# Two helices on a nucleotidyltransferase: a minibinder interface, design by design

The target is a nucleotidyltransferase family protein from Oligoflexus, possibly one domain of a longer protein. Enzymes of this family transfer nucleotide groups onto their substrates. The binder is an 86-residue minibinder. No measured affinities stand behind the verdicts here: structures and outcomes alike are computed.

Target sequence: MAIKISFDAQQLQEFCEEQKVKRLALFGSVLRDDFSPNSDIDVLVEFEEGQTPSLLWWPDMLERLSKIFGGRKVDLVTLKSLNPRLKPIVLAEAVNQYVQKR

Starting design: HEEFDEEEEEELEEIEEEFRENYQEQQEESRREFRRAVRKYRKSRKNGEREIKRLIRDAYRRFLKQMKHLRRRHKKDLKFLRKRFR

Predicted complex (target, then binder):
């Protein structure tokens, strides 16, 4: 399933390296034909063990990701923060945009 | 078929309560992190009172933004659940 947005992959890589992201994937409407100029970008993130940023810095990460995704609002979640009933659905559809190579 | 029968609606309400409990746990975690940050700033010997007040105001602003994000995500999750329940 192809994503419906273009973005600078180098900027995303730099974000992920700086924030110790192990994996970052897109899911939700960005994968579907109903994606529109007003749609949010749903992002699933996994951080390196023990490297999850404080929730107080979450808004800063959202703002930086928003700039990478063309100014769109970003919803950023981890597997831990997803409701358990949604985890299988999200994992089945999510498309990786960054995977740490180590 | 967008409408649910009475038994399906009762099951959805139980699942939605699980979503609400998870949302409340995330809110509490954010509150704990905010309180920890405030305590750390108040114990700082490197910063004067004006800088400590600025850091606390900044932390509170970030905390409020995080609470708004959690609320928006929770509402989206509930909407997503009802679309995919069947």

## The site and the starting interface

The target's site has three characters. One part is greasy, a helix carrying L55, L56, W57, W58, P59 and L62. One is acidic, with D40, D42 and D75 close together beside V77. The third is mixed: a polar loop with S81 and N83, followed by a helix offering R85, L86 and I89.

The binder lays two helices across it. In its helix 1, E18 pairs with the target's R85, N22 and Q26 hydrogen-bond to the S81–N83 loop, and E29 and E33 meet S54 and L55. In its helix 2, R62 pairs with the target's D60, K65 and Q66 cover P59 and W58, and H69 touches L62. Further along, R72, R73 and K76 face the acidic patch, and F80 sits on L86 and I89.

Each design below is compared with the running best, which changes only when a design is predicted to beat it.

## Facing the L55–D60 helix

The first design carries A37M and R62E, and is expected to be a weaker binder than the starting design, which stays the running best. On the binder's helix 2, R62 packs on the target's L56 and W57 and forms a salt bridge with D60. E62 keeps L56 and touches P59, but the salt bridge is gone. On helix 1, M37 gains packing on L55 and L56. A likely reason for the loss is charge, since E62 puts a negative side chain near the negative D60, though the two substitutions are not separated.

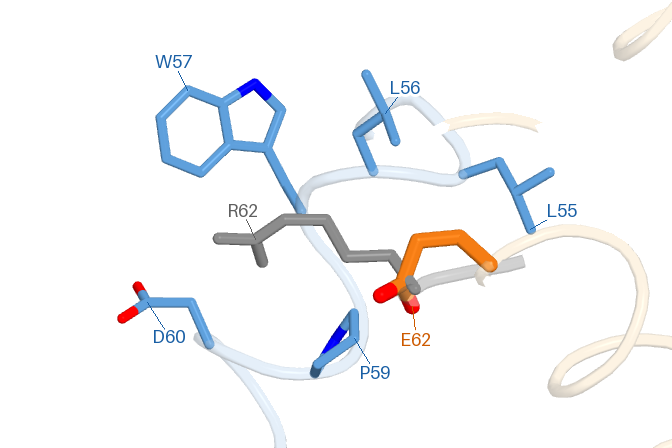
R62→E on the binder near the target's L56, W57, P59 and D60, with the old side chain in gray, the new one in orange and the target's residues in blue. Throughout, dashed lines are the polar contacts of just the one model drawn; some don't hold up in repeat predictions, and the text doesn't count them.

The next design pairs E29→F with E33→M, both on helix 1, and predicted affinity is lower; the running best stands. F29 still packs on the target's L55, as E29 does. E33, however, hydrogen-bonds through its side chain to S54 and to the backbone of L55, while M33 makes only marginal contact with L56. M cannot replace those hydrogen bonds, which may be what costs the design.

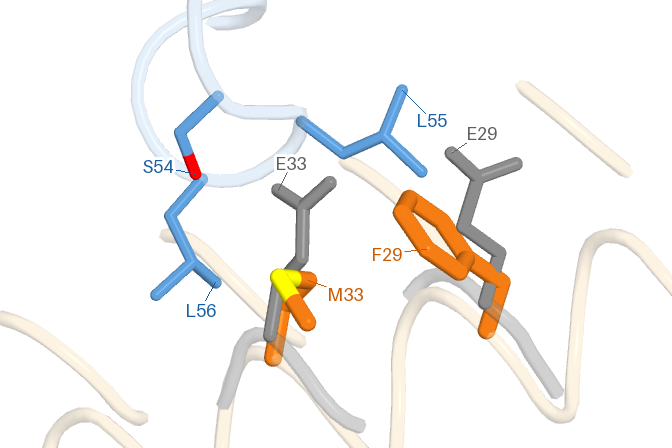
E33→M and E29→F on the binder beside the target's S54, L55 and L56.

Q26→A and E33→I come together in the following design, which is predicted to bind much more weakly, so neither is kept. Q26 hydrogen-bonds to the backbone of the target's S81, and E33 to S54 and L55. The prediction gives no trustworthy pose for the variant, so its new contacts cannot be described. Both substitutions remove a polar side chain that hydrogen-bonds to the target, a plausible if unproven reason.

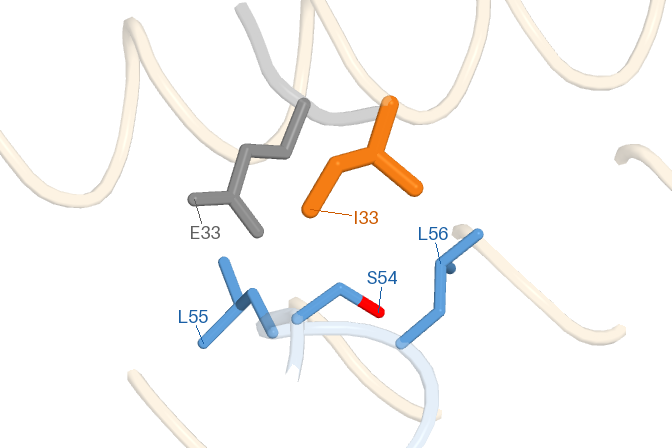
E33→I on the binder beside the target's S54, L55 and L56.

K65→M, alone on helix 2, is predicted to be harmless but no improvement, and the running best is unchanged. K65 packs on the target's P59, and so does M65. Nearby, Q66 loses its packing on W58. The level result fits a position where the length of the side chain matters more than its charge.

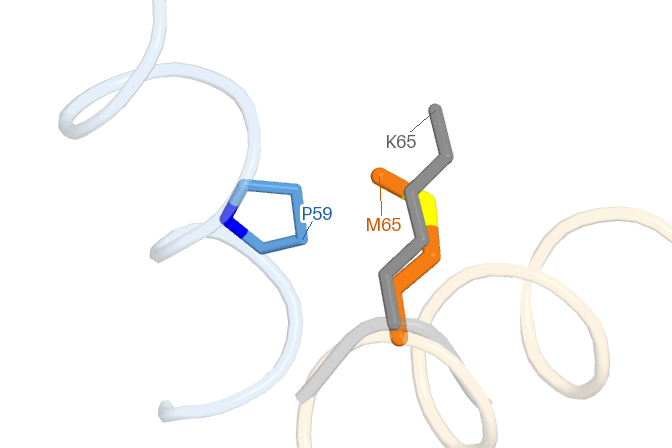
K65→M on the binder beside the target's P59.

## Helix 2 across the acidic patch

R73→L, also tested alone, is predicted to strengthen binding, and L73 joins the running best. R73 forms a salt bridge with the target's D42 and packs on V77; L73 gives up the salt bridge and packs on D75 and V77. F34, on helix 1, also gains contact with L56. Losing a charge pair here seems affordable, perhaps because K76 already pairs with D42 while a nonpolar side chain suits V77.

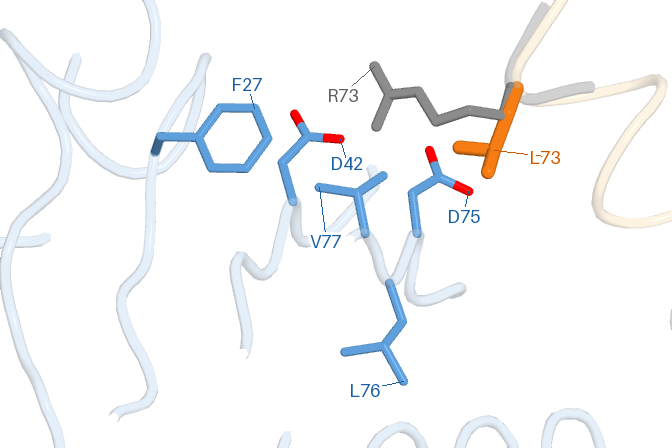
R73→L on the binder near the target's D42, D75, L76 and V77.

With Q66→A, the design falls behind the running best in the prediction, and Q66 stays for now. Q66 packs on the target's W58 and P59, whereas the shorter A66 reaches L55 instead. H69 picks up contacts with D75 and L76, but N22 loses its hydrogen bonds to S81 and N83, and F34 loses L56. The smaller side chain may simply leave W58 and P59 less covered.

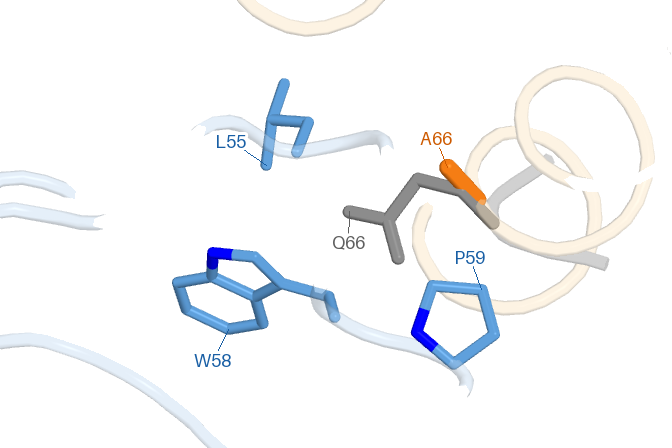
Q66→A on the binder near the target's L55, W58 and P59.

E29→N and L73→F together give a design with far lower predicted affinity, and the running best holds. E29 packs on the target's L55 and L73 on D75 and V77; where the replacements would sit is not predicted with any confidence. F is bulkier than L, so it may fit poorly beside V77, but the pair leaves open which substitution is to blame.

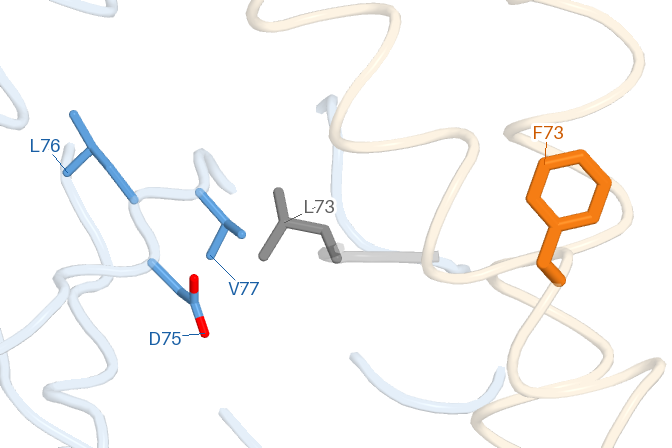
L73→F on the binder near the target's D75, L76 and V77, with the variant laid onto the earlier design's pose.

K65→I and H69→V, both on helix 2, make a design expected to be a weaker binder; neither is carried forward. The direct contacts barely change, with I65 still on the target's P59 and V69 still on L62. The losses are on helix 1, where N22 drops its hydrogen bonds to S81 and N83 and F34 its contact with L56. The contacts at the two substituted positions do not explain the result.

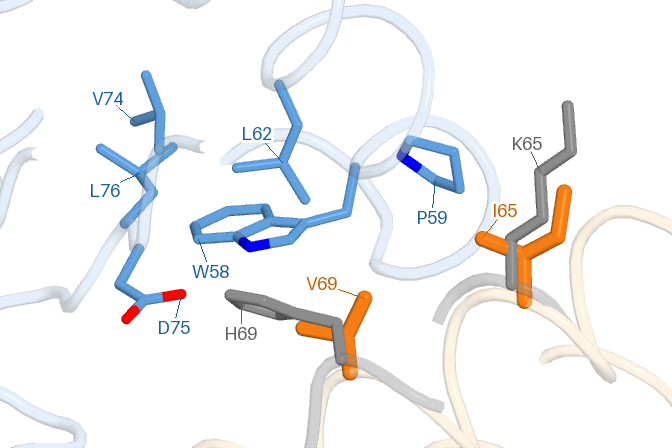
H69→V and K65→I on the binder near the target's W58, P59, L62 and D75.

## The aromatic pair near L56

F63→Y, on helix 2, comes out level with the running best in the prediction, so F63 remains. Either side chain only grazes the target's L56. Q26 loses its hydrogen bond to S81 and F34 its packing on L56, yet no penalty is predicted. With so little contact at position 63, an added hydroxyl probably has little to act on.

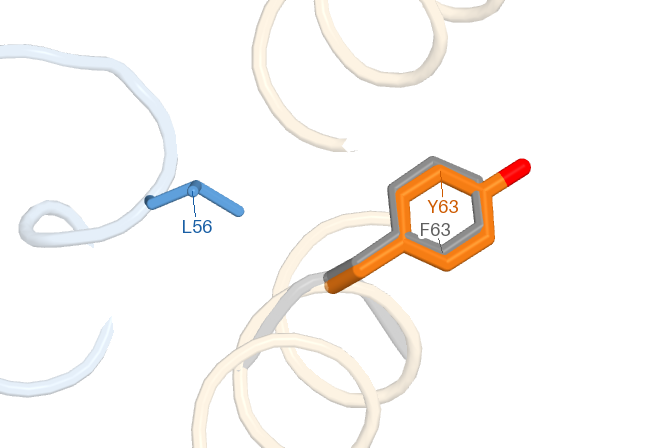
F63→Y on the binder beside the target's L56.

F34→L on helix 1, joined with L73→F on helix 2, is predicted to be very harmful, and the running best stays put. F34 packs on the target's L56, and L73 on D75 and V77. Again no reliable pose emerges for the variant. The design with E29→N also carries L73→F and fares as badly, which makes the bulk of F73 a reasonable suspect, but no design tests it alone.

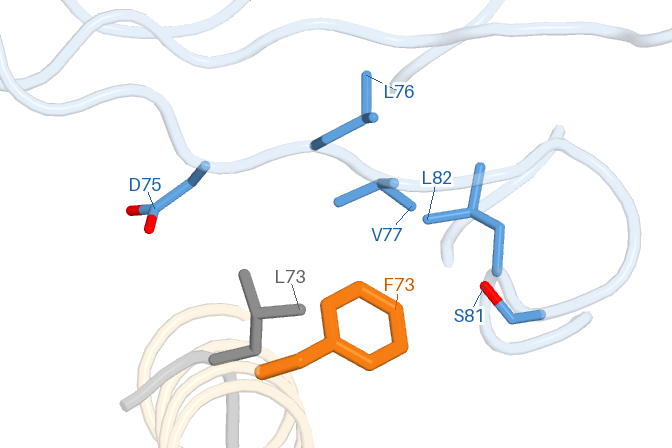
L73→F on the binder near the target's D75, L76, V77, S81 and L82.

I15→V and F34→Y, both on helix 1, weaken binding in the prediction and are dropped. V15 still packs on the target's R85, but Y34 has only a marginal contact with L56 where F34 packs on it. Elsewhere F19 loses R85, N22 loses N83 and Q26 loses S81. Y is more polar than F, which may suit greasy L56 less well, though the substitutions are not separated.

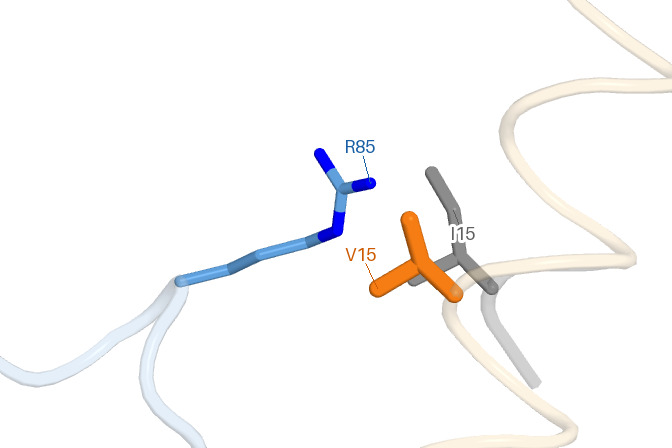
I15→V on the binder beside the target's R85.

## The middle of both helices

E25→G and H69→I together are predicted to be helpful, and both enter the running best. E25, on helix 1, has no steady contact with the target, and neither does G25. On helix 2, H69 packs on the target's L62, while I69 packs on both P59 and L62. The larger nonpolar contact is the likelier source of the gain, but the pair does not prove it.

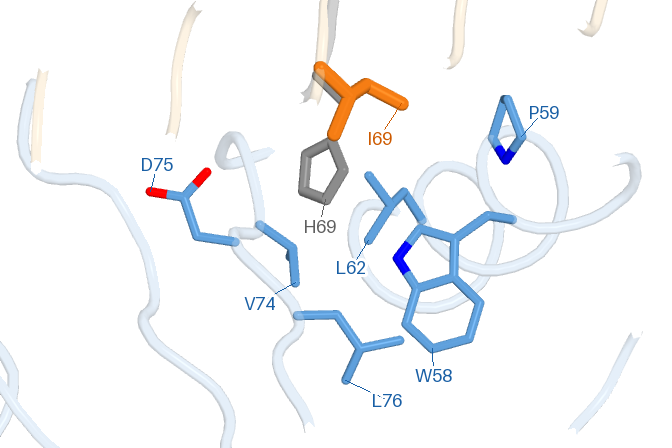
H69→I on the binder near the target's W58, P59, L62 and D75.

E33→Q on helix 1 and Q66→A on helix 2 make a design that comes out ahead in the prediction, and both are carried forward. Q33 keeps every contact of E33: hydrogen bonds to the target's S54 and to the backbone of L55, and packing on both residues. A66 exchanges W58 for L55. Q66→A alone is predicted to be harmful in an earlier background, so its role here may depend on its partners, perhaps including I69, which now covers P59. A neutral Q may also suit uncharged S54 and L55.

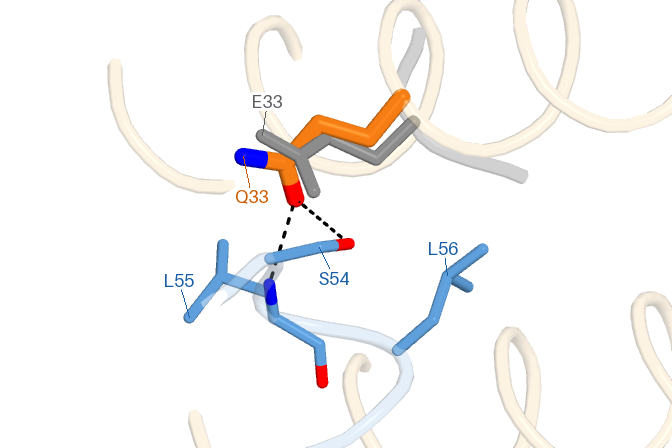
E33→Q on the binder beside the target's S54, L55 and L56.

## The S81–N83 loop and the outer contacts

N22→F, a single substitution on helix 1, is predicted to weaken binding, and N22 is retained. N22 hydrogen-bonds to N83 and to the backbone of S81 on the target. F22 packs on S81, L82, N83 and P84, touching more residues but making neither hydrogen bond, and D77 loses its own to N83. In this polar loop, lost hydrogen bonds seem to outweigh added packing.

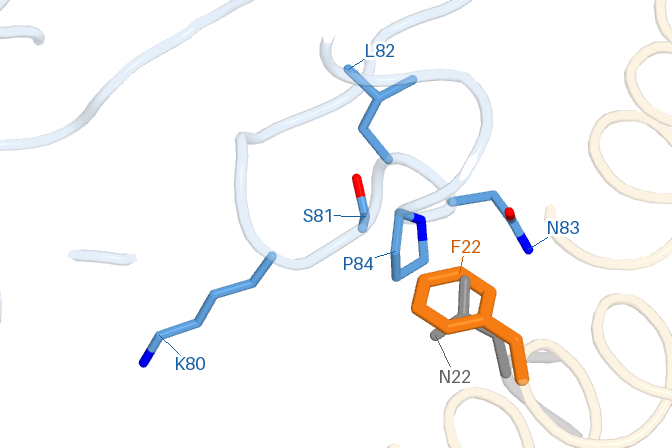
N22→F on the binder near the target's S81, L82, N83 and P84.

Q33→I on helix 1 and R84→F on helix 2 form a design with much lower predicted affinity, leaving the running best as it is. Q33 hydrogen-bonds to the target's S54 and L55, while R84 sits close to the like-charged R32. No dependable pose is available for the variant. I33 cannot make Q33's side-chain hydrogen bonds, one possible cause, but R84→F may contribute.

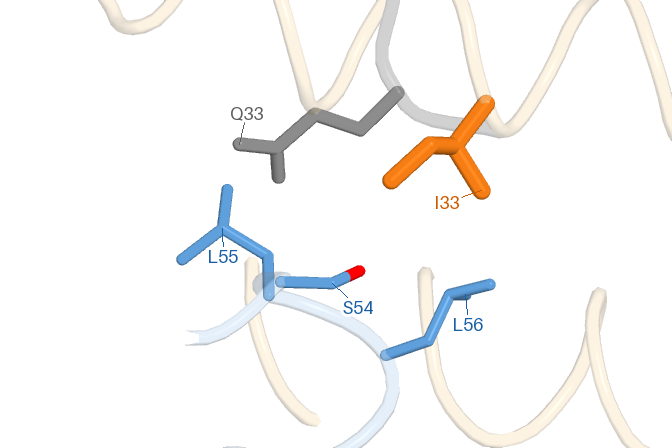
Q33→I on the binder beside the target's S54, L55 and L56.

R84→M, tested alone, is predicted to be neither better nor worse, so R84 stays. R84 lies near the target's R32, positive beside positive; M84 instead packs on L86 and I89. That exchange looks favorable on paper, and the contacts do not explain why no gain is predicted.

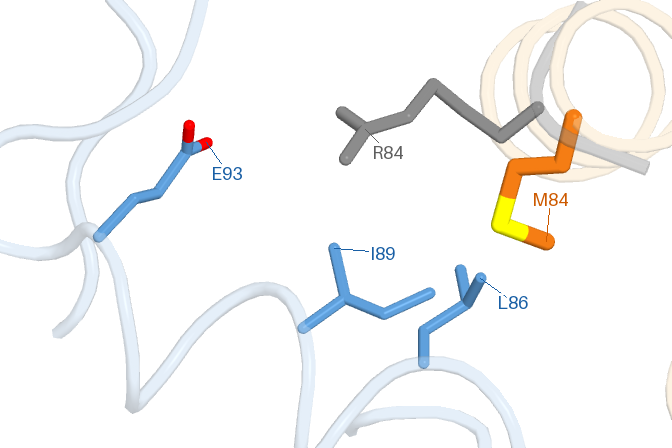
R84→M on the binder near the target's L86, I89 and E93.

E11→R on helix 1 and E49→R on helix 2 give a design expected to be a far weaker binder, and both are rejected. E11 only grazes the target's R85, and R11 has no steady contact; position 49 touches nothing before or after. N22 also loses its hydrogen bond to S81 and its packing on N83. A positive R11 near positive R85 may be repelled, but that alone hardly accounts for so large a drop.

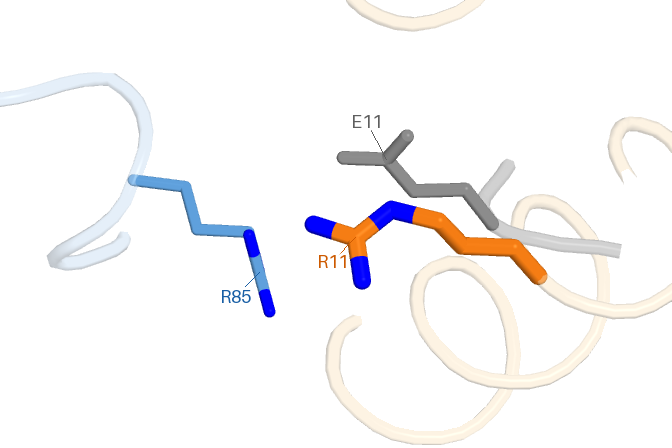
E11→R on the binder beside the target's R85.

E2→G, in the loop before helix 1, accompanies N22→F in a design with lower predicted affinity, and neither is kept. Position 2 has no steady contact in either form. F22 again packs along the target's S81 to P84 without N22's hydrogen bonds, and Q33 loses its hydrogen bond to S54. The outcome matches that of N22→F alone, so the same polar loss is a fair explanation.

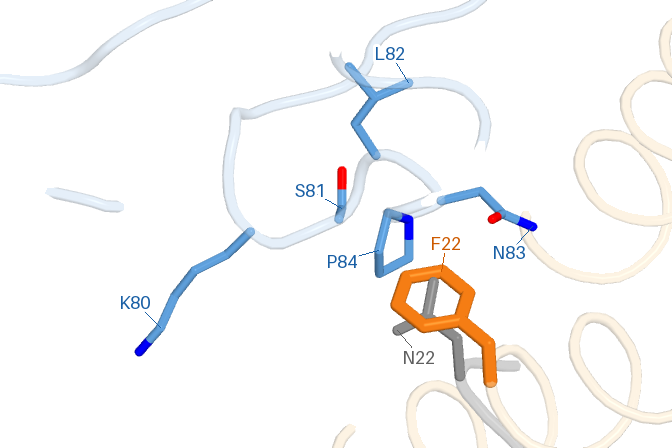
N22→F on the binder near the target's S81, L82, N83 and P84, in the design that also carries E2→G.

I15→L and N22→F, both on helix 1, are together predicted to weaken binding, and the running best is kept. L15 packs on the target's R85 just as I15 does. F22 makes the same packing contacts in place of hydrogen bonds, while L73 loses V77 and D77 loses N83. F63 gains L56, evidently without enough benefit. The swap at position 22 is the likelier burden, since it is predicted to be harmful by itself.

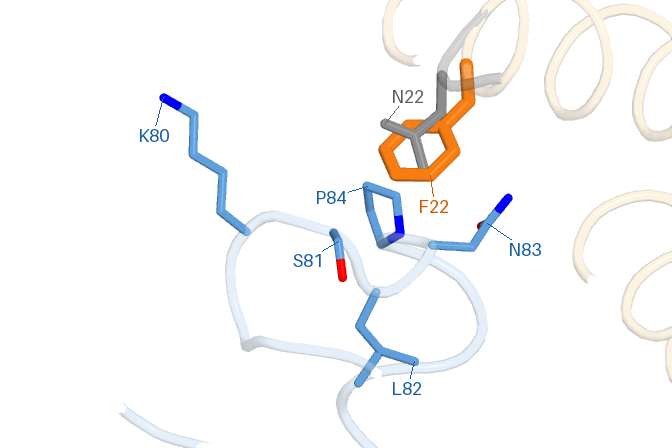
N22→F on the binder near the target's S81, L82, N83 and P84, in the design that also carries I15→L.

## The final design

The overall best is the design that brought in E33→Q and Q66→A, on top of R73→L, E25→G and H69→I. It is predicted to be a much stronger binder than the starting design, and its modelled interface is confident.

Final design: HEEFDEEEEEELEEIEEEFRENYQGQQEESRRQFRRAVRKYRKSRKNGEREIKRLIRDAYRRFLKAMKILRRLHKKDLKFLRKRFR

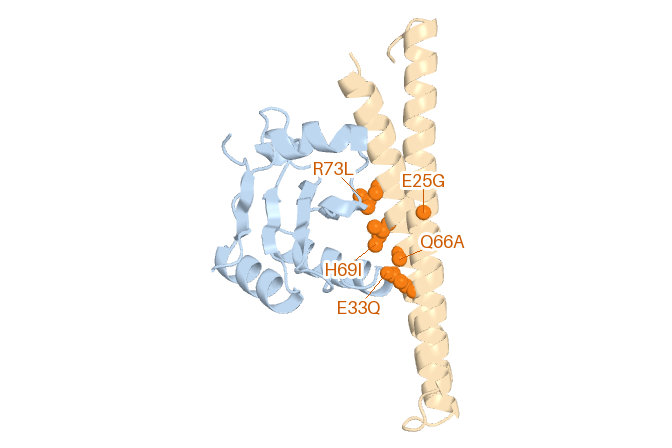
The whole final complex, with the target in pale blue, the binder in pale orange and the side chains that differ from the starting design as orange spheres.

## What this target wants from a binder

Against the greasy L55–L62 helix, the predictions favor nonpolar side chains from the binder's helix 2. I69 covers W58, P59 and L62, though its gain is shared with E25→G, and V69 appears only in a weaker pair. Position 65 needs to cover P59, and K or M does so equally well. Position 66 accepts A in the final setting but not in an earlier one, so it is best judged together with its neighbors. At position 62, R answers D60, and E is best avoided, with the caution that it was tested alongside A37→M.

At the edge of that helix, position 33 wants a polar side chain that can hydrogen-bond to S54 and L55. Q and E both do this; every design with M or I there is predicted to be weaker, always with a second substitution present.

At the acidic patch, positive charge is useful but need not fill every position. R72 and K76 pair with the aspartates, while L73 rests on V77, the clearest single gain. F73 is a risk, seen only in pairs.

At the S81–N83 loop, N22 is worth keeping: F22 is predicted to be harmful alone and in both pairs. E18 offers R85 an opposite charge, F80 gives L86 and I89 a greasy partner, and placing new positive charge near R85 looks unwise. The broad lesson is to match each patch in kind, and to treat greasy packing as no substitute for hydrogen bonds where the target is polar.